Side-chain replacements in an antibody Fv directed at a Methanobacterium RelE/StbE toxin

The target was a RelE/StbE family mRNA interferase toxin from a type II toxin-antitoxin system of Methanobacterium.

Target sequence: MTFFLDVSDEAKHRLRKLKKKDPELTKRILKKFDLIIKNPYHYEVLKGDLHDARKAPVGDKYRIIFDIHEDEKSVIILLFGHRKDIYTKNELFKAFQKSKKRR

Starting Fv, numbered sequentially along each chain: VH: EVKLVESGGGLVQPGGSRKLSCAASGFTFDDYNMAWVRQAPGKGPEWVAFINEFIGAKYYADTVTGRFTISRENAKNTLYLEMSSLRSEDTAMYYCARPLDRVSDYDPEGYWGQGTSVTVSS VL: DVVMTQTPLSLPVSLGDQASISCRSSQSLLASNGDNRLHWYLQKPGQSPKLLIYKASNRASGVPDRFSGSGSGTDFTLKISRVEAEDLGVYFCSQNLQGFLTFGGGTKLEIK

In silico complex, binder last:
Amino acid sequence: MTFFLDVSDEAKHRLRKLKKKDPELTKRILKKFDLIIKNPYHYEVLKGDLHDARKAPVGDKYRIIFDIHEDEKSVIILLFGHRKDIYTKNELFKAFQKSKKRR
Amino acid sequence: EVKLVESGGGLVQPGGSRKLSCAASGFTFDDYNMAWVRQAPGKGPEWVAFINEFIGAKYYADTVTGRFTISRENAKNTLYLEMSSLRSEDTAMYYCARPLDRVSDYDPEGYWGQGTSVTVSS
Amino acid sequence: DVVMTQTPLSLPVSLGDQASISCRSSQSLLASNGDNRLHWYLQKPGQSPKLLIYKASNRASGVPDRFSGSGSGTDFTLKISRVEAEDLGVYFCSQNLQGFLTFGGGTKLEIK
Repeated sequence: MTFFLDVSDEAKHRLRKLKKKDPELTKRILKKFDLIIKNPYHYEVLKGDLHDARKAPVGDKYRIIFDIHEDEKSVIILLFGHRKDIYTKNELFKAFQKSKKRR
Repeated sequence: EVKLVESGGGLVQPGGSRKLSCAASGFTFDDYNMAWVRQAPGKGPEWVAFINEFIGAKYYADTVTGRFTISRENAKNTLYLEMSSLRSEDTAMYYCARPLDRVSDYDPEGYWGQGTSVTVSS
Repeated sequence: DVVMTQTPLSLPVSLGDQASISCRSSQSLLASNGDNRLHWYLQKPGQSPKLLIYKASNRASGVPDRFSGSGSGTDFTLKISRVEAEDLGVYFCSQNLQGFLTFGGGTKLEIK
């Protein structure tokens, strides 16, 4: 059972830049997108300001933050970034607010 | 200007095969999901296949699953539909489409090509 | 599966008339964020469908303001306040909320 893959404007913008700058990291992130849509509930649920969103690791250093829309059977990739700073990015909270408005 | 041009249609016998192509221009092809939509004479459109821009995940209508294959060649700005085991019910105009984005605030226009006709007839 | 039902199937009009086309879905198209994932297309003779209205009520670029969309959930309406010759063709509603794209069977707007 595979969920539909949606990607936020913020994450799209970041991916398009990364694809040029670091194609190998891009490949790893995209491979994780594929795993996420096949079993999104496997991944840890976040709390606090990002409650009900989930995180998936990409190696030791990077995280993908996503939301599940069960009624649409879709995963929305909110943002990705370095684990040390992803949770403070305005882009993430902007994408999450838009995703919550869609829920 | 977004432009989508389909080719490869024609008359084919039942059980036959056909490969459709769609040449895309006027936009960064790699950055968009793409789809094939068909329309039988006198009927509403029916989506056939969808391919994701990021991971190339492929999705098919139940009516074509196992018989049709969507693919893309980003280096050539080209979308493909390989059709096999064709039936009379597959007779339709086949459109290449850049579908509406489901999540974007900058909701781009949905674009369809002019179509290529496939007729499955004995 | 989402079923999209359009009425009428054929709508004969005189130029200058108001026209109204209905689309009903078998399941709600209202996303949790309040957006209705219902879209309208016009297919003129010999052409591919072109987007007119997205998310129930938003006009696509270049679409005249005589076109308006309304409705929510399962019932949607496209209105044309004063039909012009360039408006003739087949109108389709479409959804992209439940599963993949599905379309209505079409409404042919034609001269009496």

All structures and outcomes below were computed, and none was verified experimentally.

1. Heavy-chain Tyr59 to Phe was combined with heavy-chain Ser104 to Val. Tyr59 had hydrogen-bonded to the backbone of target Phe3, and Ser104 to target Asp9. On assessment, the design was predicted to fall far short of the starting Fv, which remained the current lead. No reliable complex emerged. Both replacements removed a hydroxyl, so neither could be blamed individually.

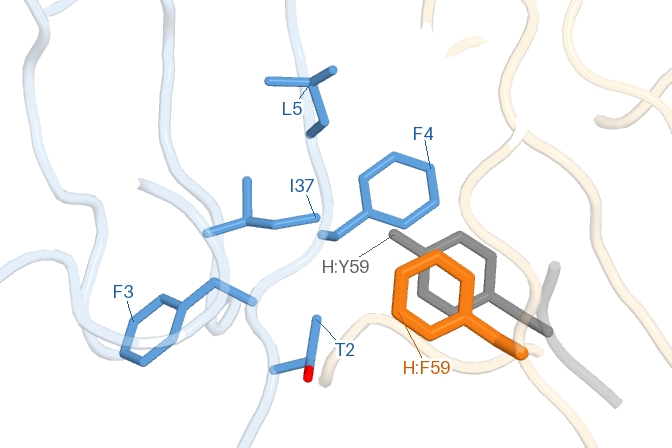
Heavy-chain Tyr59 to Phe near target Phe3 and Phe4, with the old side chain gray, the new one orange and target residues blue. Each close-up shows one of several predicted models, with close polar atoms joined by dashes; some don't hold up in repeat predictions, and the text doesn't count them.

2. Heavy-chain Ala57 to Asn enlarged a residue that only grazed target Ile37. Introduced into the current lead, it produced no net change in predicted binding and was not kept. Asn57 brushed target Thr2, Asp34 and Ile37, apparently too lightly to matter.

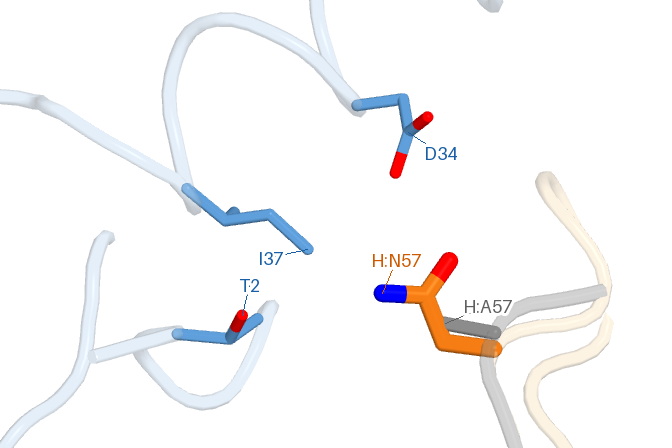
Heavy-chain Ala57 to Asn beside target Thr2, Asp34 and Ile37.

3. Heavy-chain Arg102 to Met accompanied light-chain Asn33 to Trp. The arginine had packed against target Phe4 and Asp6 and formed salt bridges with Asp6 and Glu72, while Asn33 lay along target Lys101 and Arg102. The variant showed a large loss of predicted affinity and was discarded. Its placement on the target was uncertain; the missing charge, the bulky indole or both could have been responsible.

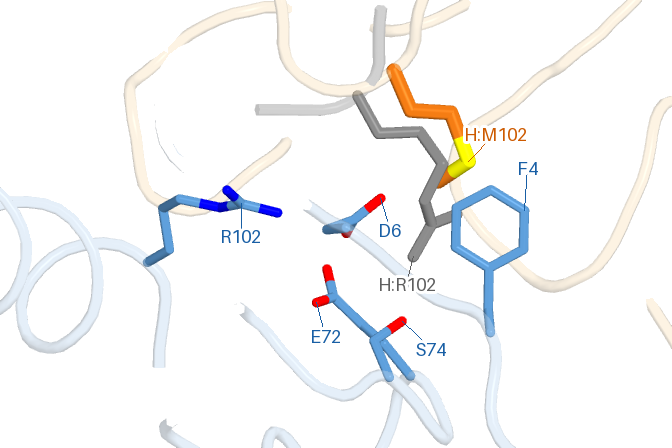
Heavy-chain Arg102 to Met near target Phe4, Asp6 and Glu72.

4. The same two residues were exchanged differently, heavy-chain Arg102 to Leu and light-chain Asn33 to Ser. If tested, this design would be expected to come out behind the current lead, and it was dropped. Ser33 hydrogen-bonded to the backbone of target Lys101 and Arg103, but Leu102 scarcely reached target Asp6. The lost salt bridges and packing were the likelier cause.

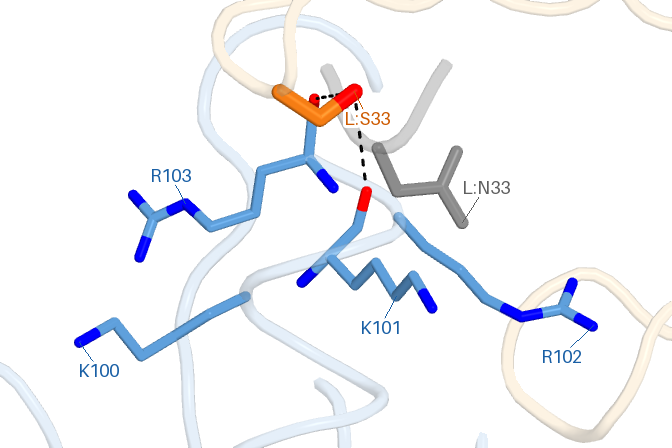
Light-chain Asn33 to Ser alongside target Lys101, Arg102 and Arg103.

5. The binder was altered by heavy-chain Tyr59 to Leu, removing the hydroxyl that had bonded to the target's Phe3 backbone. Its modelled grip stayed about as it was, and the lead was retained. Leu59 packed against target Phe4, while heavy-chain Arg102 lost its bridge to target Glu72. The hydroxyl thus seemed dispensable, casting suspicion on Ser104 to Val in design 1.

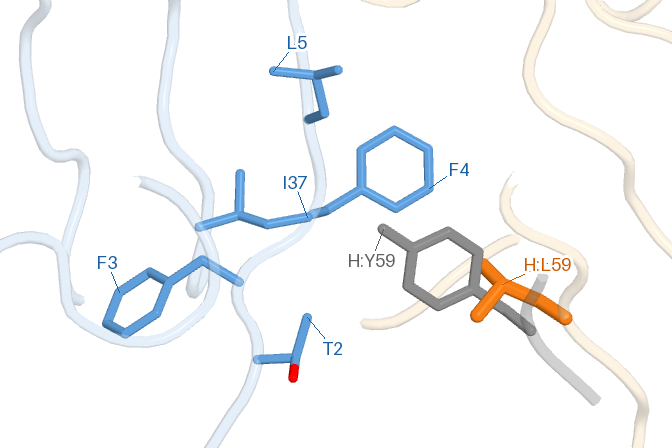
Heavy-chain Tyr59 to Leu near target Phe3, Phe4 and Leu5.

6. Heavy-chain Ser104 to Asp replaced the hydrogen-bond partner of target Asp9. Assessed alone, it was predicted to underperform the current lead by a wide margin and was rejected. No dependable binding arrangement was found. A carboxylate would probably repel Asp9 and, like valine, could not donate the serine's hydrogen bond.

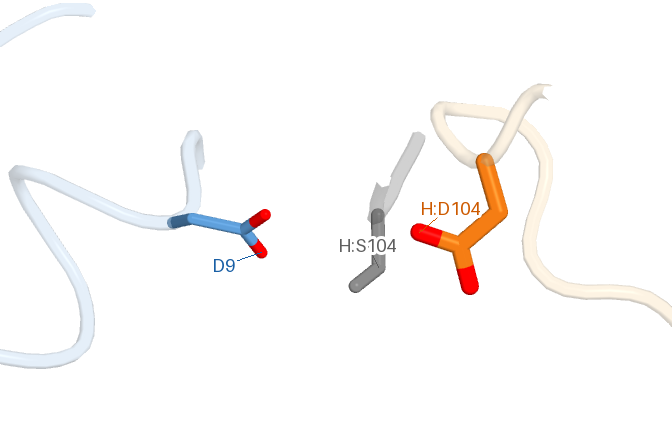
Heavy-chain Ser104 to Asp beside target Asp9.

7. Heavy-chain Tyr106 to Thr was paired with light-chain Arg37 to Lys. Tyr106 had rested on target Asp9, and Arg37 had formed a salt bridge with target Glu72. Together they left predicted binding essentially unchanged and were not adopted. Thr106 made no lasting contact and Lys37 lost the bridge, suggesting that neither original interaction was essential.

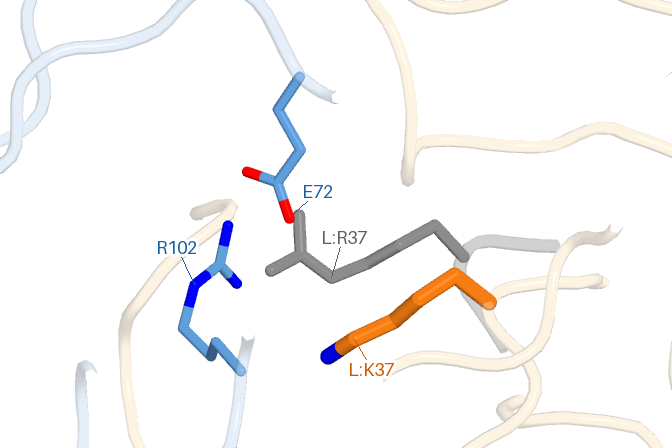
Light-chain Arg37 to Lys near target Glu72 and Arg102.

8. Heavy-chain Arg102 to Lys preserved the positive charge facing target Asp6 and Glu72. The variant lost predicted affinity and was set aside. Lys102 made only glancing contacts, and heavy-chain Asp105 lost its bonds to target Asp9 and Lys98. Charge alone appeared insufficient: arginine's longer reach and flat guanidinium group probably allowed it to pair with target Asp6 while packing against Phe4.

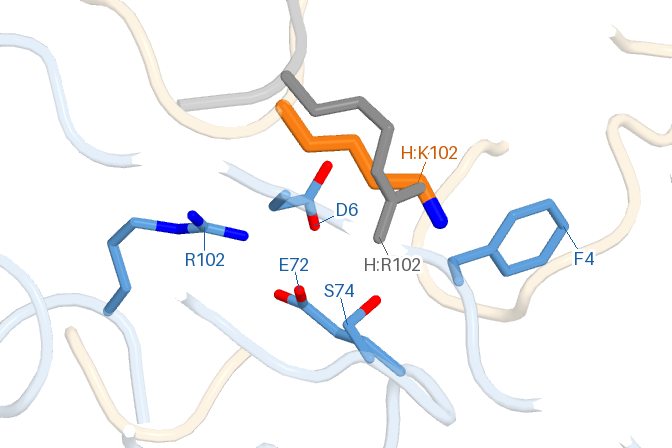
Heavy-chain Arg102 to Lys near target Phe4, Asp6 and Glu72.

9. Heavy-chain Ile55 to Ser was made with heavy-chain Tyr106 to Glu. Ile55 had packed against target Leu5, Leu30, Phe33 and Asp34, and Tyr106 against target Asp9. In a test, the pair would be expected to finish ahead, and it became the current lead. Ser55 touched its neighbours only lightly, while Glu106 hydrogen-bonded to target His13 despite lying near the like-charged Asp9. Heavy-chain Asn52 also gained a bond to the target's Leu5 backbone, and heavy-chain Asp30 one to target Lys19. These polar contacts may have outweighed the lost packing, although the two replacements were not separated.

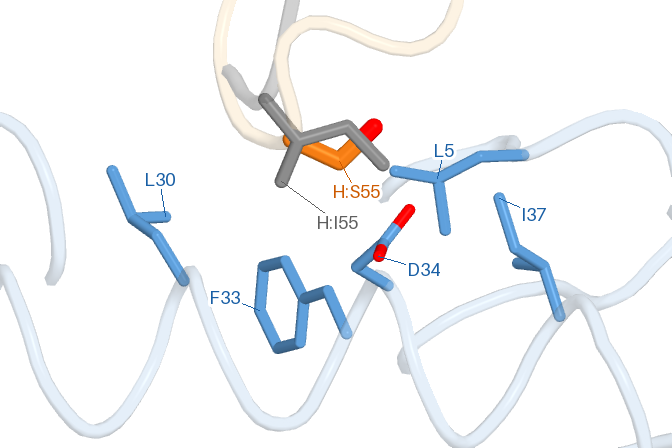
Heavy-chain Ile55 to Ser facing target Leu5, Leu30, Phe33 and Asp34.

10. The heavy chain was next altered by Glu53 to Ala and Gly110 to Asp. Glu53 had formed a salt bridge with target Arg16, whereas Gly110 had no stable contact. The predicted grip tightened, and both replacements were carried forward. Neither new residue engaged the target steadily, and heavy-chain Asp31 lost a hydrogen bond to target Arg16, so the contacts did not explain the gain.

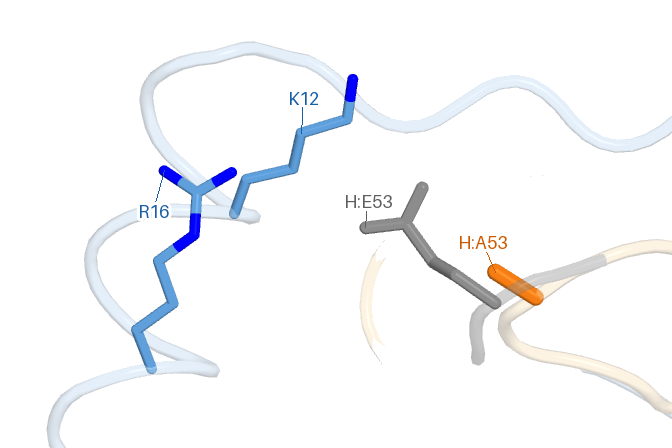
Heavy-chain Glu53 to Ala near target Lys12 and Arg16.

11. Heavy-chain Phe54 to Ile was combined with light-chain Asn33 to Asp. Phe54 had packed among target Val7, Lys12, Leu15 and Phe33; Asn33 by now only skimmed the target's C-terminal end. The design was predicted to underperform the current lead and was not kept. Ile54 reached target Leu5 but lost Lys12, Asp33 remained peripheral, and light-chain Arg37 lost its bridge to target Glu72. Isoleucine may have fitted the hydrophobic patch less well, but its effect was not isolated.

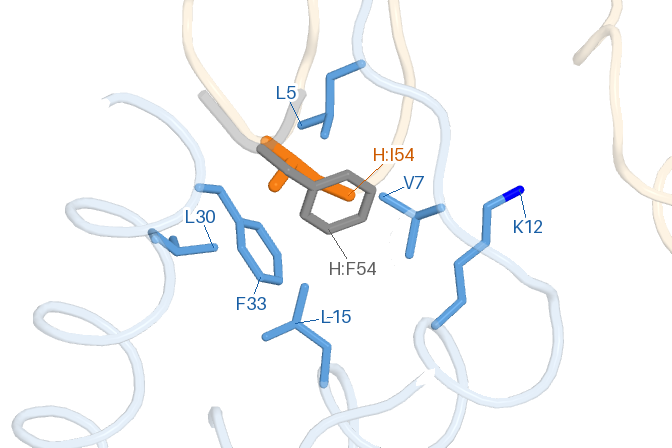
Heavy-chain Phe54 to Ile among target Leu5, Val7, Lys12, Leu15 and Phe33.

12. Heavy-chain Arg102 to Ser and Ser104 to Thr changed the residues holding target Asp6 and Asp9, respectively. Introduced into the current lead, they produced a large loss in predicted binding and were discarded. The Fv shifted on the target. Ser102 hydrogen-bonded to target Asp6, but Thr104 no longer bonded to Asp9, and salt bridges to target Lys12 and Lys19 disappeared. Either replacement could have unseated the CDR-H3 loop.

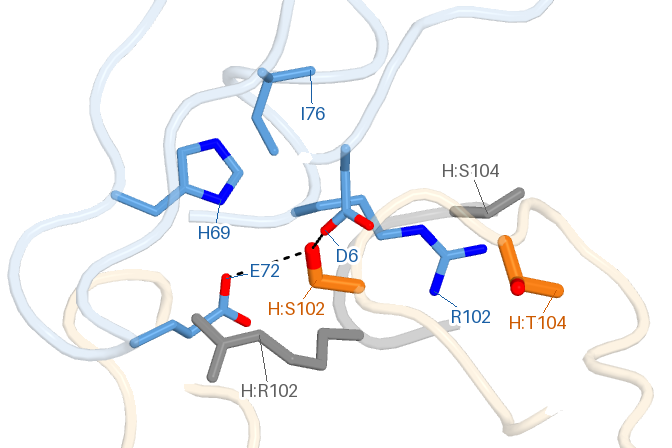
Heavy-chain Arg102 to Ser and Ser104 to Thr near target Asp6, Glu72 and Arg102, with the old binder laid onto the new pose.

13. Heavy-chain Asp101 to Tyr removed the salt-bridge partner of target Lys12. Predicted affinity fell steeply, and the lead stood. The binder moved, leaving Tyr101 just brushing target Asp6, and heavy-chain Arg102 lost its own bridge to that residue. The small acidic side chain probably helped to position the loop in a way that a large neutral ring could not.

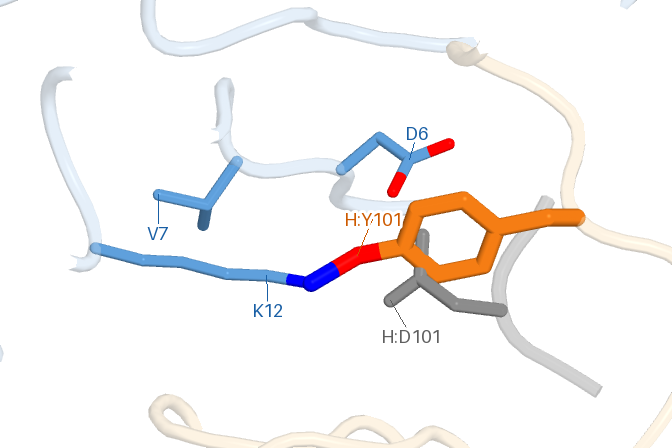
Heavy-chain Asp101 to Tyr near target Asp6, Val7 and Lys12.

14. Heavy-chain Tyr32 to Arg accompanied heavy-chain Phe54 to Leu. Tyr32 had lightly touched target Arg16, and Phe54 occupied the patch around target Val7 and Leu15. If tested, the design would be expected to come out level with the current lead, which was retained. Arg32 made no persistent contact, while Leu54 packed against target Val7, Leu30 and Phe33. An aromatic ring therefore seemed not to be obligatory there.

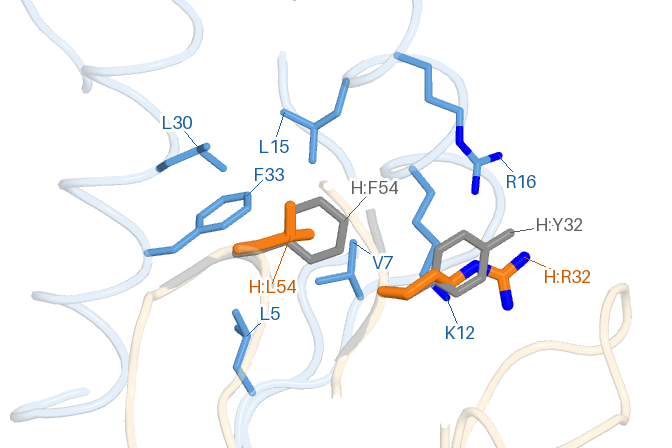
Heavy-chain Phe54 to Leu and Tyr32 to Arg near target Val7, Arg16, Leu30 and Phe33.

15. The binder was altered by heavy-chain Phe54 to Trp, enlarging the ring that lay against target Val7, Lys12, Leu15 and Phe33. Its modelled hold strengthened, and this design became the current lead. Trp54 preserved those contacts and added target Lys19 and Leu30. The broader indole probably covered more of the hydrophobic surface, including the aliphatic parts of the lysines.

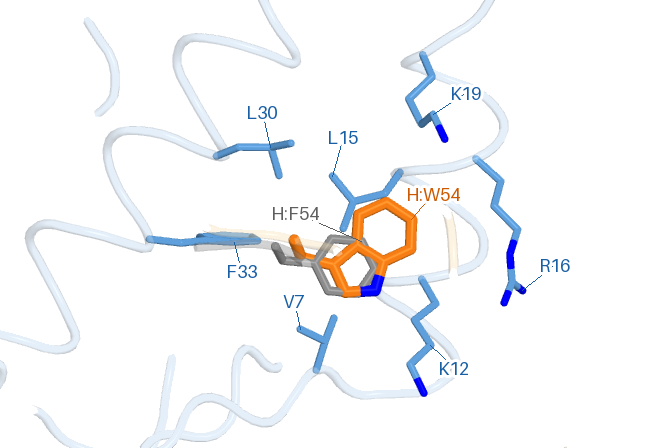
Heavy-chain Phe54 to Trp among target Val7, Lys12, Leu15, Lys19, Leu30 and Phe33.

16. Heavy-chain Asn52 to Thr was paired with light-chain Ala31 to Pro. Asn52 had packed against target Leu5 and bonded to its backbone, while Ala31 grazed target Glu72. The design was predicted to perform like the current lead and was not adopted. Thr52 kept only the packing, and heavy-chain Trp54 lost some contacts. Pro31 settled against target Arg102 and heavy-chain Asp30 gained a salt bridge with target Lys19, perhaps in compensation.

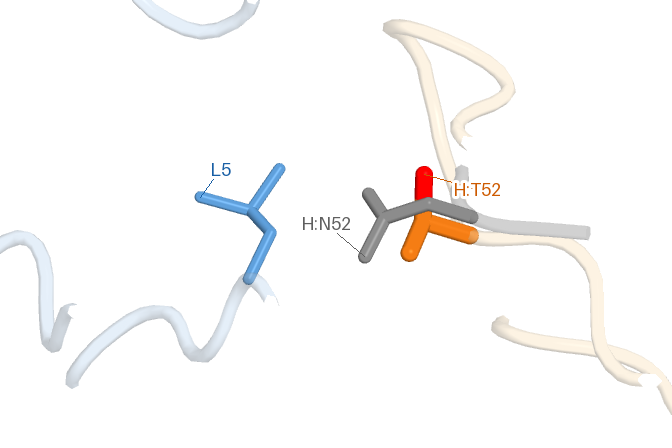
Heavy-chain Asn52 to Thr beside target Leu5.

17. Heavy-chain Tyr59 to Gln replaced a residue that now bonded to the backbone of target Phe3 and Leu5 and packed against Phe4. It brought no appreciable change in predicted binding and was not kept. Gln59 retained only the Phe4 contact, which, as with leucine earlier, appeared to suffice.

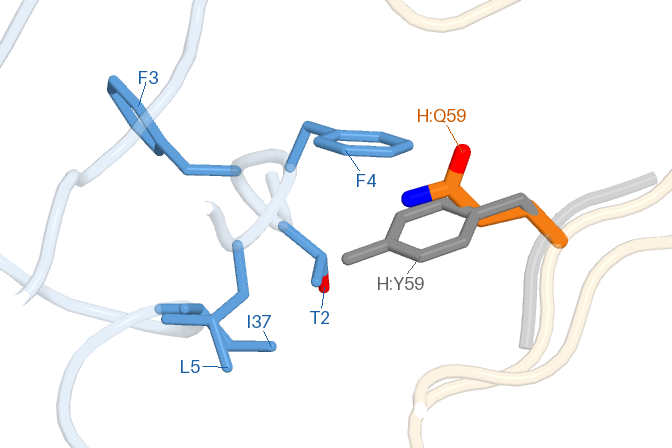
Heavy-chain Tyr59 to Gln near target Phe3, Phe4 and Leu5.

18. Heavy-chain Ser55 to Phe was combined with light-chain Asn33 to Tyr. Ser55 had loosely bordered the patch around target Phe33, and Asn33 rested against target Ser99. Predicted affinity remained at parity, so the lead was unchanged. Phe55 packed against target Leu5, Phe33, Asp34 and Ile37, and Tyr33 against target Ile76, Lys98 and Ser99. However, heavy-chain Asn52 lost its hydrogen bond and Trp54 some packing, so the added bulk may merely have traded one set of contacts for another.

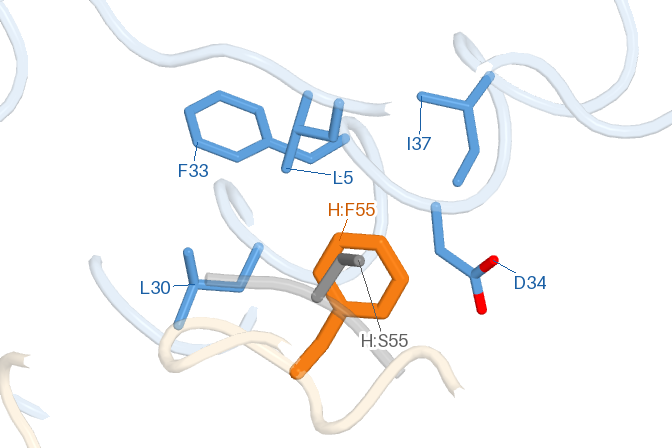
Heavy-chain Ser55 to Phe facing target Leu5, Phe33, Asp34 and Ile37.

Design 15 was the best overall, with a confidently modelled interface and predicted binding far better than that of the starting Fv. It carried heavy-chain Glu53 to Ala, Phe54 to Trp, Ile55 to Ser, Tyr106 to Glu and Gly110 to Asp, with the light chain unchanged.

Final sequence: VH: EVKLVESGGGLVQPGGSRKLSCAASGFTFDDYNMAWVRQAPGKGPEWVAFINAWSGAKYYADTVTGRFTISRENAKNTLYLEMSSLRSEDTAMYYCARPLDRVSDEDPEDYWGQGTSVTVSS VL: DVVMTQTPLSLPVSLGDQASISCRSSQSLLASNGDNRLHWYLQKPGQSPKLLIYKASNRASGVPDRFSGSGSGTDFTLKISRVEAEDLGVYFCSQNLQGFLTFGGGTKLEIK

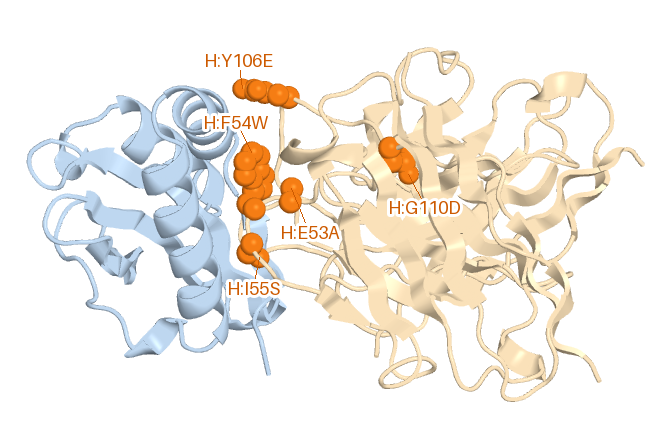
The final complex, with the target pale blue, the binder pale orange and side chains that differ from the start shown as orange spheres.

The predictions favored a precise polar fit in heavy-chain CDR-H3: aspartate at 101 for target Lys12, arginine at 102 for target Asp6 and Phe4, and serine at 104 for target Asp9. They also favored a broad hydrophobic side chain at heavy-chain 54, with tryptophan best covering the patch around target Val7, Leu15, Leu30 and Phe33. Heavy-chain Ser55 and Glu106, the latter reaching target His13, were supported only as a pair, as were Ala53 and Asp110. Heavy-chain 57 and 59 tolerated change, and extra bulk at heavy-chain 55 and light-chain 33 together offered no predicted benefit. The main things to avoid were a bulky neutral residue at heavy-chain 101, an acid at 104 and the loss of arginine at 102, even to lysine.